The target here is a DUF4259 domain-containing protein from bacteria, possibly just one domain of it. The binder is an 84-residue minibinder. Nothing below was measured at the bench: both the structures and the effects of the edits come out of a computed model.

Target sequence: MGAWGTGNFDNDTALDWVYDLEEYEDTTLIEQTLNAIDEEDIDASSAEEALIAIEVIARLLGNFKDDAYSEDVDKWVKANPLEVSDELLEKAKKTIVLILGENSELRELWEETNDYQSWIDVIKELDGRLRR

Starting binder: DISFIILIIAIIIEISYQLYKYIRRTARMKARFIEEVKKEGNDENVDELRREYEQHQEQRRQMLLLLLRHRVEKMIRKFRRANQ

Modelled complex:
């Protein structure tokens, strides 16, 4: 986990995941990413991938946020205006709760830094964009 | 003893894996930075791009060290619990 900021695009894992997304024209990678979350032990890389997958879900719902590093995702979403099922949307919301919860390695790492609240605020902002 | 040797090997494997990923990802970020510099014709803008790149690499390094310490501490805690 190499990160240079608290934003969901500000890490090595996110950059790798976006490269992988470019090979898809459907929601398969998004679904696989969220389904891989182990509620009892969420490792930091899995959480970082899930957060980017949720950023894509928010954008598929029409709720974009400008970000210096989101250009490739925004292009992908515009090229692939896929529907977000109720099931996928609920999975995204549940996953945010889990990433902020007690079994989250990513939360434990950010909690050790002076940027913990900034990280929380990023996640809460993303959660607010998970709406139709 | 053998339990302790297994712990040391597991730590070495974890560090090696994280370092392997970090090195590969660093090479990709460097390649991207070089391409951005090639597109920029203004020397002052190149200096700013370089400072930002260097700051991001320092931040990435600090976060890698935090992860490694965190995971090694977890491995040691698991080892101590298993040997009580």
């Amino acid at each position: 986990m190499g990160a240079w900021g608290t934003g969901n695009f500000d890490n090595d894992t996110a950059l790798d995941w976006v490269y992988d997304l470019e090979e898809y024209e459907d929601t398969t990678l998004i679904e696989q990413t969220l389904n891989a979350i182990d509620e009892e032990d969420i490792d930091a890389s899995s959480a970082e991938e899930a957060l980017i997958a949720i950023e894509v879900i928010a954008r598929l719902l029409g709720n974009f946020k400008d970000d210096a590093y989101s250009e490739d995702v925004d292009k992908w979403v515009k090229a692939n205006p896929l529907e977000v099922s109720d099931e996928l949307l609920e999975k995204a919301k549940k996953t945010i709760v889990l990433i902020l919860g007690e079994n989250s390695e990513l939360r434990e790492l950010w909690e050790e830094t002076n940027d913990y609240q900034s990280w929380i605020d990023v996640i809460k902002e993303l959660d607010g964009r998970l709406r139709r | 003893d053998i339990s302790f040797i297994i712990l040391i090997i597991a730590i070495i494997i974890e560090i090696s894996y994280q370092l392997y990923k970090y090195i590969r990802r660093t090479a990709r970020m460097k390649a991207r930075f070089i391409e951005e510099v090639k597109k920029e014709g203004n020397d002052e803008n190149v200096d700013e791009l370089r400072r930002e790149y260097e700051q991001h690499q320092e931040q990435r390094r600090q976060m890698l060290l935090l992860l490694l310490r965190h995971r090694v501490e977890k491995m040691i805690r698991k080892f101590r619990r298993a040997n009580q």

In the starting model, two binder helices lie against the target. On helix 1, R25 and R28 form salt bridges with target D16, R25 also packs against D12, R28 rests on Y19, M29 covers W4 and R32 hydrogen-bonds to Y19. On helix 2, H56, Q59 and R60 gather around W4, with R60 also pairing with D12. Further along, M63 sits on M1, A3 and W110, L66 on L109 and E112, and L67 on M1. R69, H70, R71 and K74 then face the acidic stretch around E105, E108 and E112, with R71 reaching D43 too.

So the target offers two things: greasy patches around W4 and W110, and a lot of negative charge. Each mutant below is compared with the parent, meaning the best design so far.

## Mutant 1: H56→R

H56 is on helix 2, where it packs against target W4.

Entry for the H56→R variant of this binder. Predicted verdict: equivalent binder. The parent stays as it is. R56 still packs on W4 and adds a hydrogen bond to Y69. That extra bond brings no predicted gain, perhaps because the W4 contact was already in place.

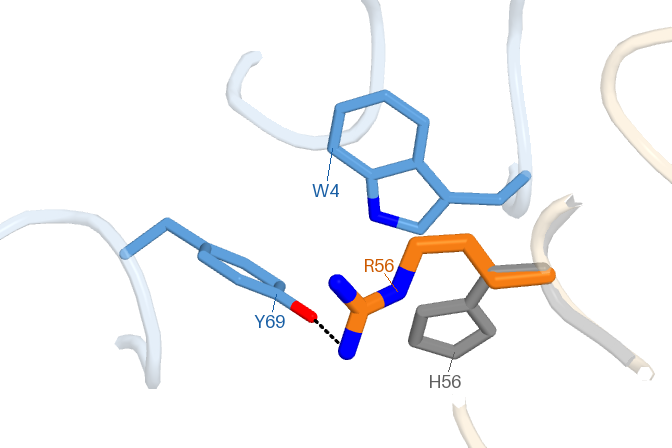
Close-up of H56→R with target residues W4 and Y69; the old side chain is gray, the new one orange and the target blue. Each close-up shows one of several predicted models, with close polar atoms joined by dashes; only those that persist from model to model count as bonds in the text.

## Mutant 2: M29→V with L66→F

Two edits at once. M29, on helix 1, covers target W4. L66, on helix 2, packs on L109 and E112.

With M29→V and L66→F, the predicted hold of the binder on the target loosens, and by a lot. The parent is kept. V29 loses W4 and only grazes D12, while F66 has just a faint contact with L109 and E112. K74 also swaps its salt bridge from E105 to D41. Lost packing at both positions is the likely reason, but the pair can't be split into individual shares.

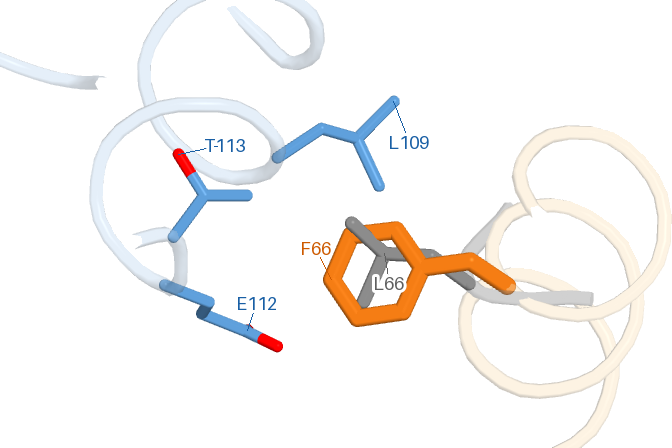
Close-up of L66→F with target residues L109, E112 and T113.

## Mutant 3: Y22→F with Q59→M

Y22, on helix 1, has no steady contact with the target. Q59, on helix 2, packs on W4.

In comparison to the parent, the binder carrying Y22→F and Q59→M shows a predicted gain in affinity for the target. Both edits carry forward into a new parent. F22 still touches nothing steadily, whereas M59 packs on W4, G5 and W110, and neighboring M63 picks up T113. A greasy side chain suits two tryptophans better than a polar one, so Q59→M is the likelier source, though Y22→F was never tried alone.

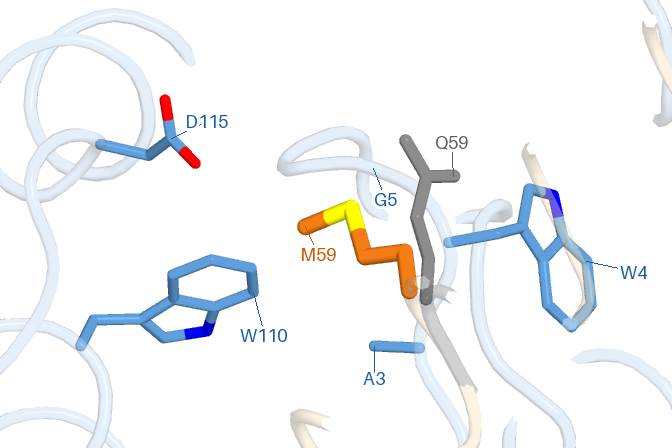
Close-up of Q59→M with target residues A3, W4, G5, W110 and D115.

## Mutant 4: L64→F

L64 is on helix 2 and makes only marginal contact with target M1.

The L64→F change is predicted to be neutral for binding, so the parent is unchanged. F64 meets M1 just as lightly, and R60 gains some packing on D12. One greasy residue replaces another at the edge of the contact, which probably explains why so little happens.

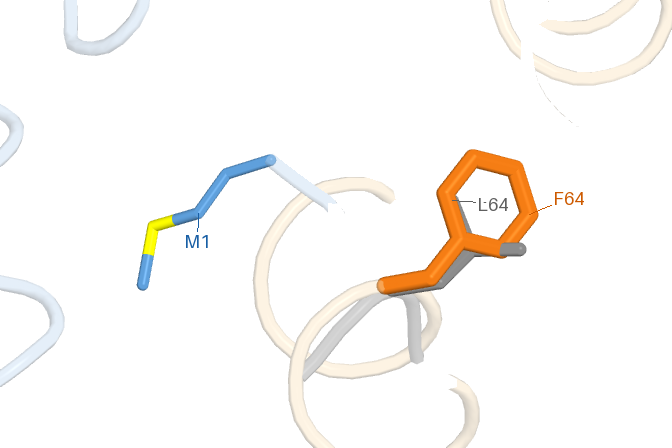
Close-up of L64→F with target residue M1.

## Mutant 5: R71→M

R71, on helix 2, forms salt bridges with target D43 and E105.

Scored R71→M. Predicted verdict: loss. The parent stays. M71 has no steady contact with the target. Nearby, H70 now hydrogen-bonds to E105 but stops packing on E108, and K74 trades E105 for D41. Methionine has no charge to offer two acids, which is the likely cause.

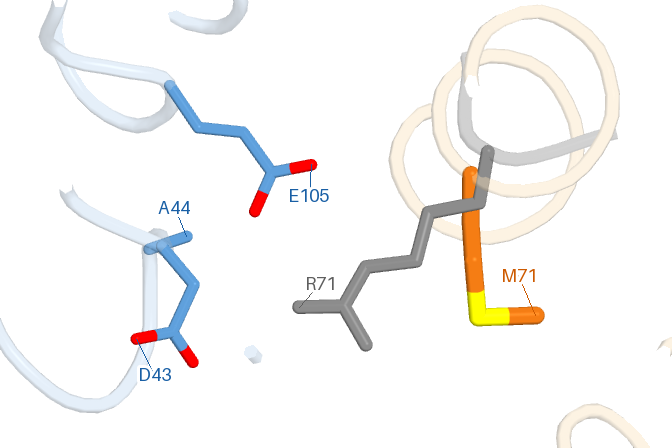
Close-up of R71→M with target residues D43, A44 and E105.

## Mutant 6: H56→Q

Back to H56 and its packing on W4, this time with a smaller change in character.

Entry for the H56→Q variant of this binder. Predicted verdict: equivalent binder. The parent is retained. Q56 still packs on W4, and over on helix 1, R28 moves its packing from Y19 to L15. As with arginine here, keeping the W4 contact seems to be enough.

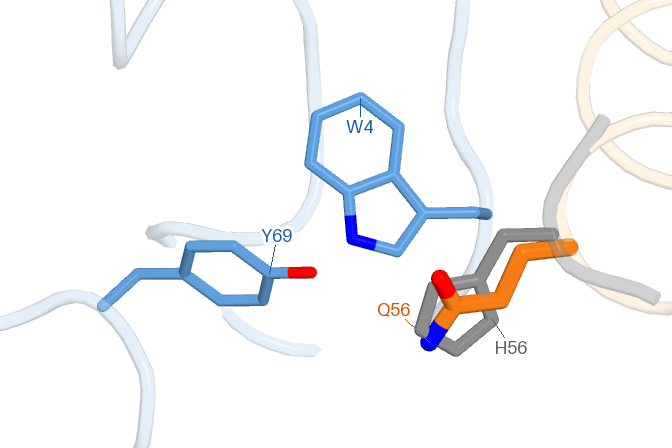
Close-up of H56→Q with target residues W4 and Y69.

## Mutant 7: R60→E

R60, on helix 2, packs on G2 and W4, forms a salt bridge with D12, and has a backbone-to-backbone hydrogen bond with A3.

With R60→E, the predicted hold of the binder on the target loosens severely, and the parent stays. E60 keeps none of those contacts and merely brushes D10. The damage spreads to helix 1: R25 loses its D16 salt bridge, R28 its packing on Y19 and M29 its packing on W4. Putting a negative charge where the target is already negative is the probable reason.

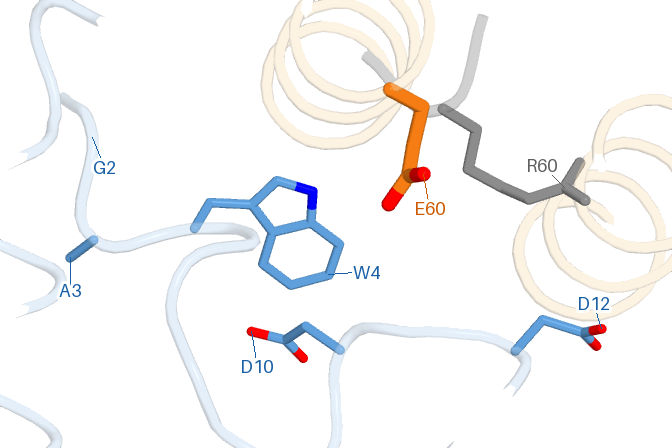
Close-up of R60→E with target residues G2, A3, W4, D10 and D12.

## Mutant 8: M29→R

M29, on helix 1, packs on target W4, close to the acidic D12.

In comparison to the parent, the binder carrying M29→R shows a predicted gain in affinity for the target. It becomes the new parent. R29 still packs on W4, adds L15 and forms a salt bridge with D12, while R32 gains a hydrogen bond to the backbone of A68. Arginine likely does well here because its long chain can cover the tryptophan while its charge pairs with the aspartate.

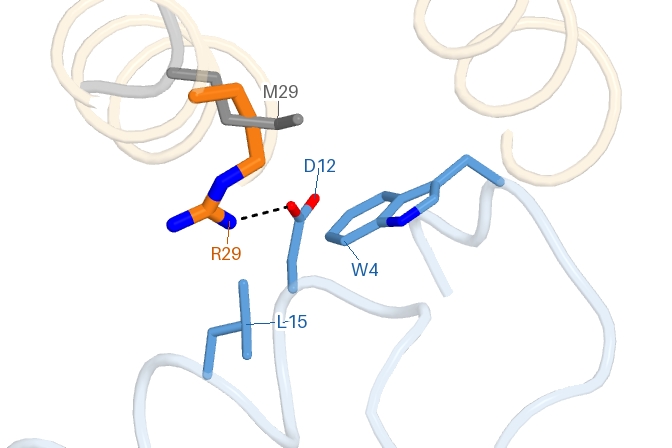
Close-up of M29→R with target residues W4, D12 and L15.

## Mutant 9: R25→E

R25, on helix 1, packs on D12 and forms a salt bridge with D16.

The R25→E change is predicted to hurt binding, and the parent stays. E25 still packs on D12, but now sits as a like charge near both D12 and D16. L67 gains packing on M1, while R32 loses the A68 backbone bond and both R60 and M63 lose packing on A3. Charge repulsion in place of a salt bridge is the simplest explanation.

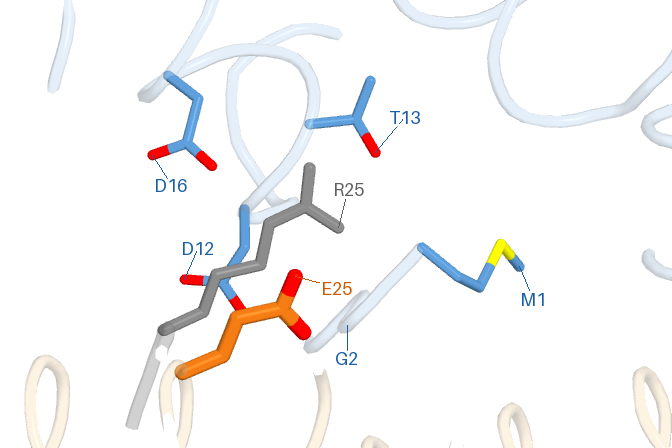
Close-up of R25→E with target residues M1, G2, D12, T13 and D16.

## Mutant 10: R32→F

In the current parent, R32 on helix 1 hydrogen-bonds to the backbone of A68 and packs on Y69.

Scored R32→F. Predicted verdict: neutral. The parent is unchanged. F32 still packs on Y69, but the A68 bond is gone, and R60 loses its packing on A3. The hydrogen bond apparently contributes little to the predicted binding.

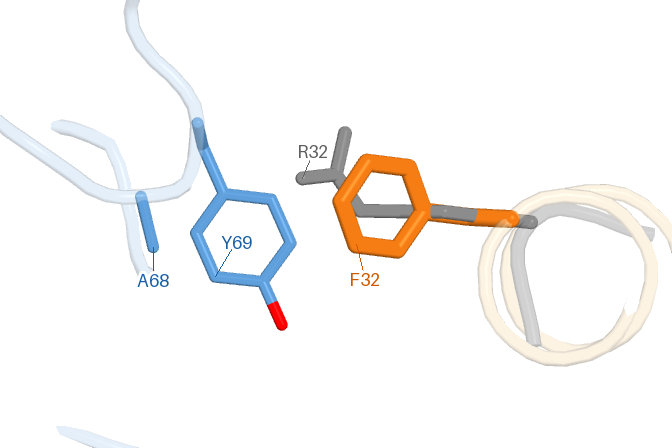
Close-up of R32→F with target residues A68 and Y69.

## Mutant 11: R28→K with L66→I

R28, on helix 1, has a salt bridge with D16 and packs on Y19. L66, on helix 2, packs on L109 and E112.

Entry for the R28→K, L66→I variant of this binder. Predicted verdict: equivalent binder. The parent stays. K28 keeps the D16 salt bridge but drops Y19, and I66 packs on the same two residues as leucine did. Both edits preserve the character of the side chain, which fits the flat result.

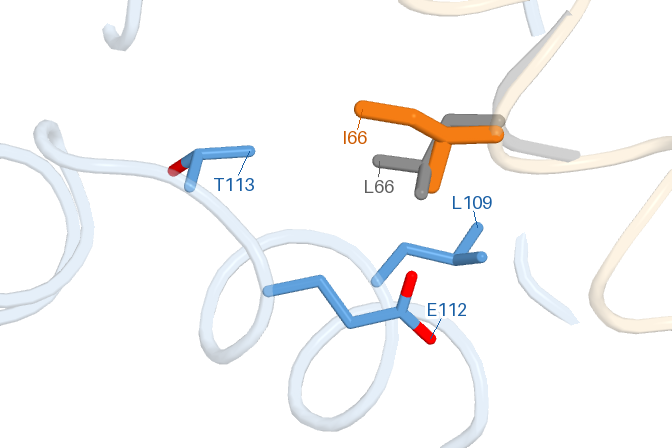
Close-up of L66→I with target residues L109, E112 and T113.

## Mutant 12: R60→L

R60 again, now packing on G2, A3 and W4, with its D12 salt bridge and its backbone bond to A3.

With R60→L, the predicted hold of the binder on the target loosens, and the parent is kept. L60 still packs on G2, A3 and W4, but the salt bridge and the backbone bond both disappear. R32 also lets go of A68 and Y69, and M63 of A3. Leucine can supply the grease but not the charge for D12, which is likely what's missed.

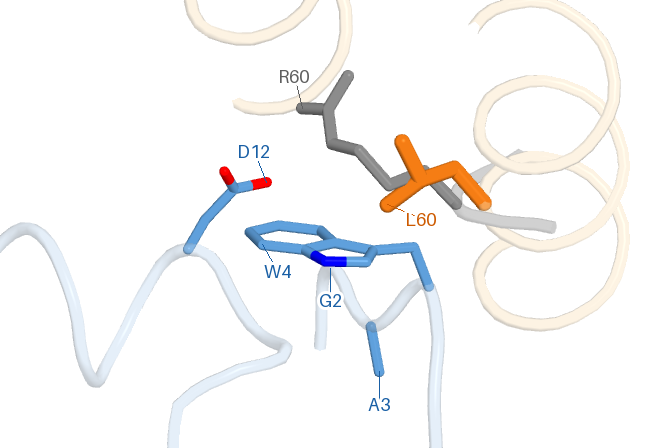
Close-up of R60→L with target residues G2, A3, W4 and D12.

## Mutant 13: R25→E with R60→Y

Both edits replace arginines near D12: R25, which also pairs with D16, and R60, with the contacts just described.

In comparison to the parent, the binder carrying R25→E and R60→Y shows a large predicted loss of affinity for the target. The parent stays. E25 is again a like charge near D12. Y60 packs on G2 and A3 and keeps the backbone bond, but loses W4 and the D12 salt bridge. R25→E is already harmful alone; how much R60→Y adds isn't isolated. Two positive charges lost beside an acidic patch is the likely theme.

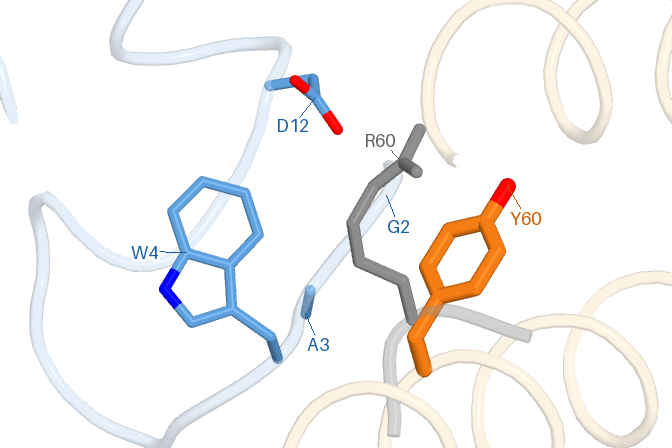
Close-up of R60→Y with target residues G2, A3, W4 and D12.

## Mutant 14: L64→R

L64, in the leucine-rich run of helix 2, barely meets M1.

The L64→R change is predicted to hurt binding badly, so the parent stays. Oddly, the contacts don't explain it: R64 lightly touches M1, G2 and D12, L67 gains packing on M1 and L109, and only R60's packing on A3 is lost. A charge may simply be unwelcome among greasy neighbors, but that's a guess.

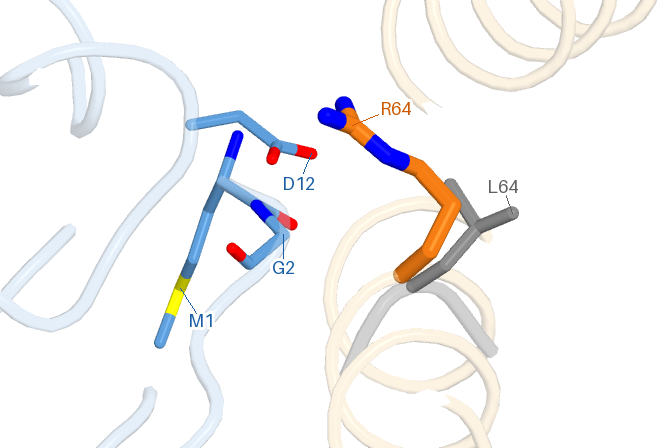
Close-up of L64→R with target residues M1, G2 and D12.

## Mutant 15: R32→S

R32 has its bond to the A68 backbone and its packing on Y69; serine is much shorter.

Scored R32→S. Predicted verdict: neutral. The parent is unchanged. S32 has no steady contact with the target, R60 loses packing on A3 and L67 gains M1. With phenylalanine also neutral here, this position looks dispensable in the model.

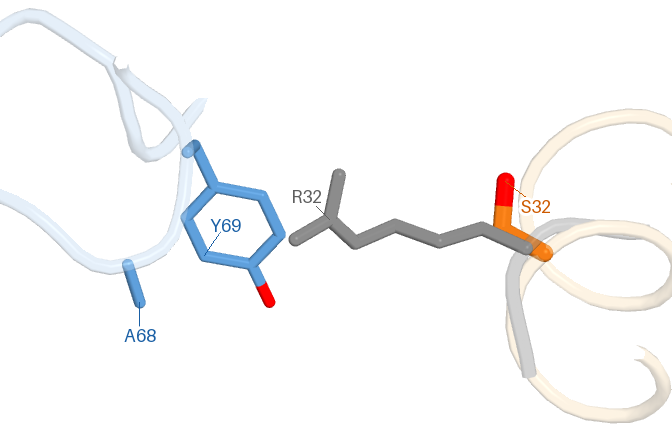
Close-up of R32→S with target residues A68 and Y69.

## Mutant 16: R28→I

R28 contributes a salt bridge with D16 and packing on Y19.

Entry for the R28→I variant of this binder. Predicted verdict: equivalent binder. The parent stays. I28 makes no steady contact, so both interactions vanish at no predicted cost. R25 still pairs with D16, which may cover for the loss.

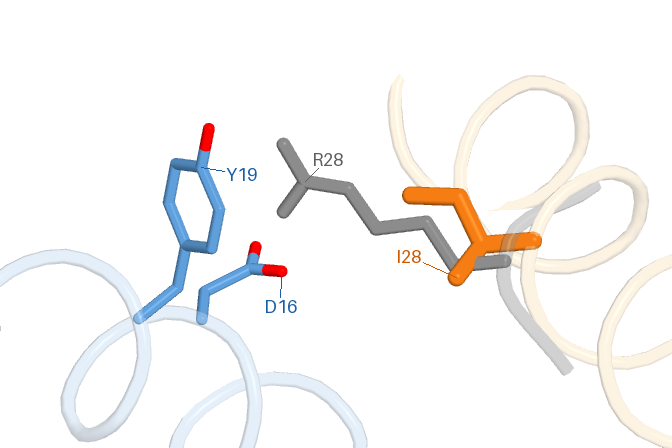
Close-up of R28→I with target residues D16 and Y19.

## Where it ends up

The best design is the parent from mutant 8, carrying Y22→F, Q59→M and M29→R. It is predicted to bind better than the starting binder, and the model is confident about its interface.

Final binder: DISFIILIIAIIIEISYQLYKFIRRTARRKARFIEEVKKEGNDENVDELRREYEQHQEMRRQMLLLLLRHRVEKMIRKFRRANQ

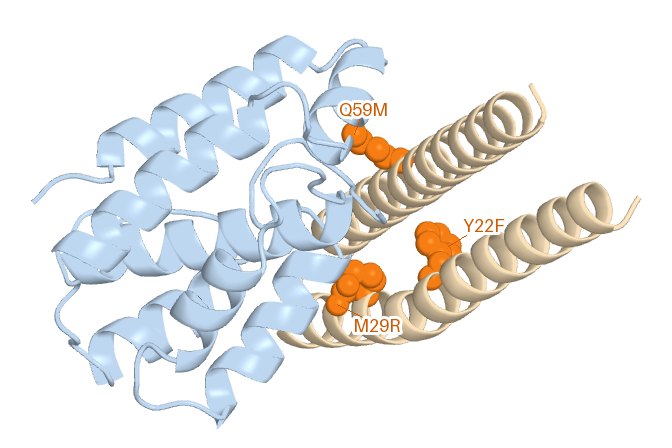
The whole final complex, target in pale blue and binder in pale orange, with the side chains that differ from the start as orange spheres.

## What this target wants from a binder

The predictions favor positive charge facing D12 and D16. Keep arginine at 25 and 60: glutamate is harmful at both, and leucine at 60 falls short even though it keeps the packing. At 29, arginine is favored because it serves both W4 and D12. Arginine at 71 also earns its place against D43 and E105.

Around W4 and W110, the predictions favor a long, greasy side chain at 59, with methionine the best seen, allowing for the Y22→F edit that came with it. At 66, leucine or isoleucine keeps the packing on L109 and E112. Phenylalanine lost it, though only in a double mutant. At 64, stay greasy and avoid arginine.

Positions 28, 32 and 56 tolerate every change tried, so they're reasonable places to adjust other properties. M63, R69, H70 and K74 make plenty of modelled contacts but were never edited, so their importance remains an open question.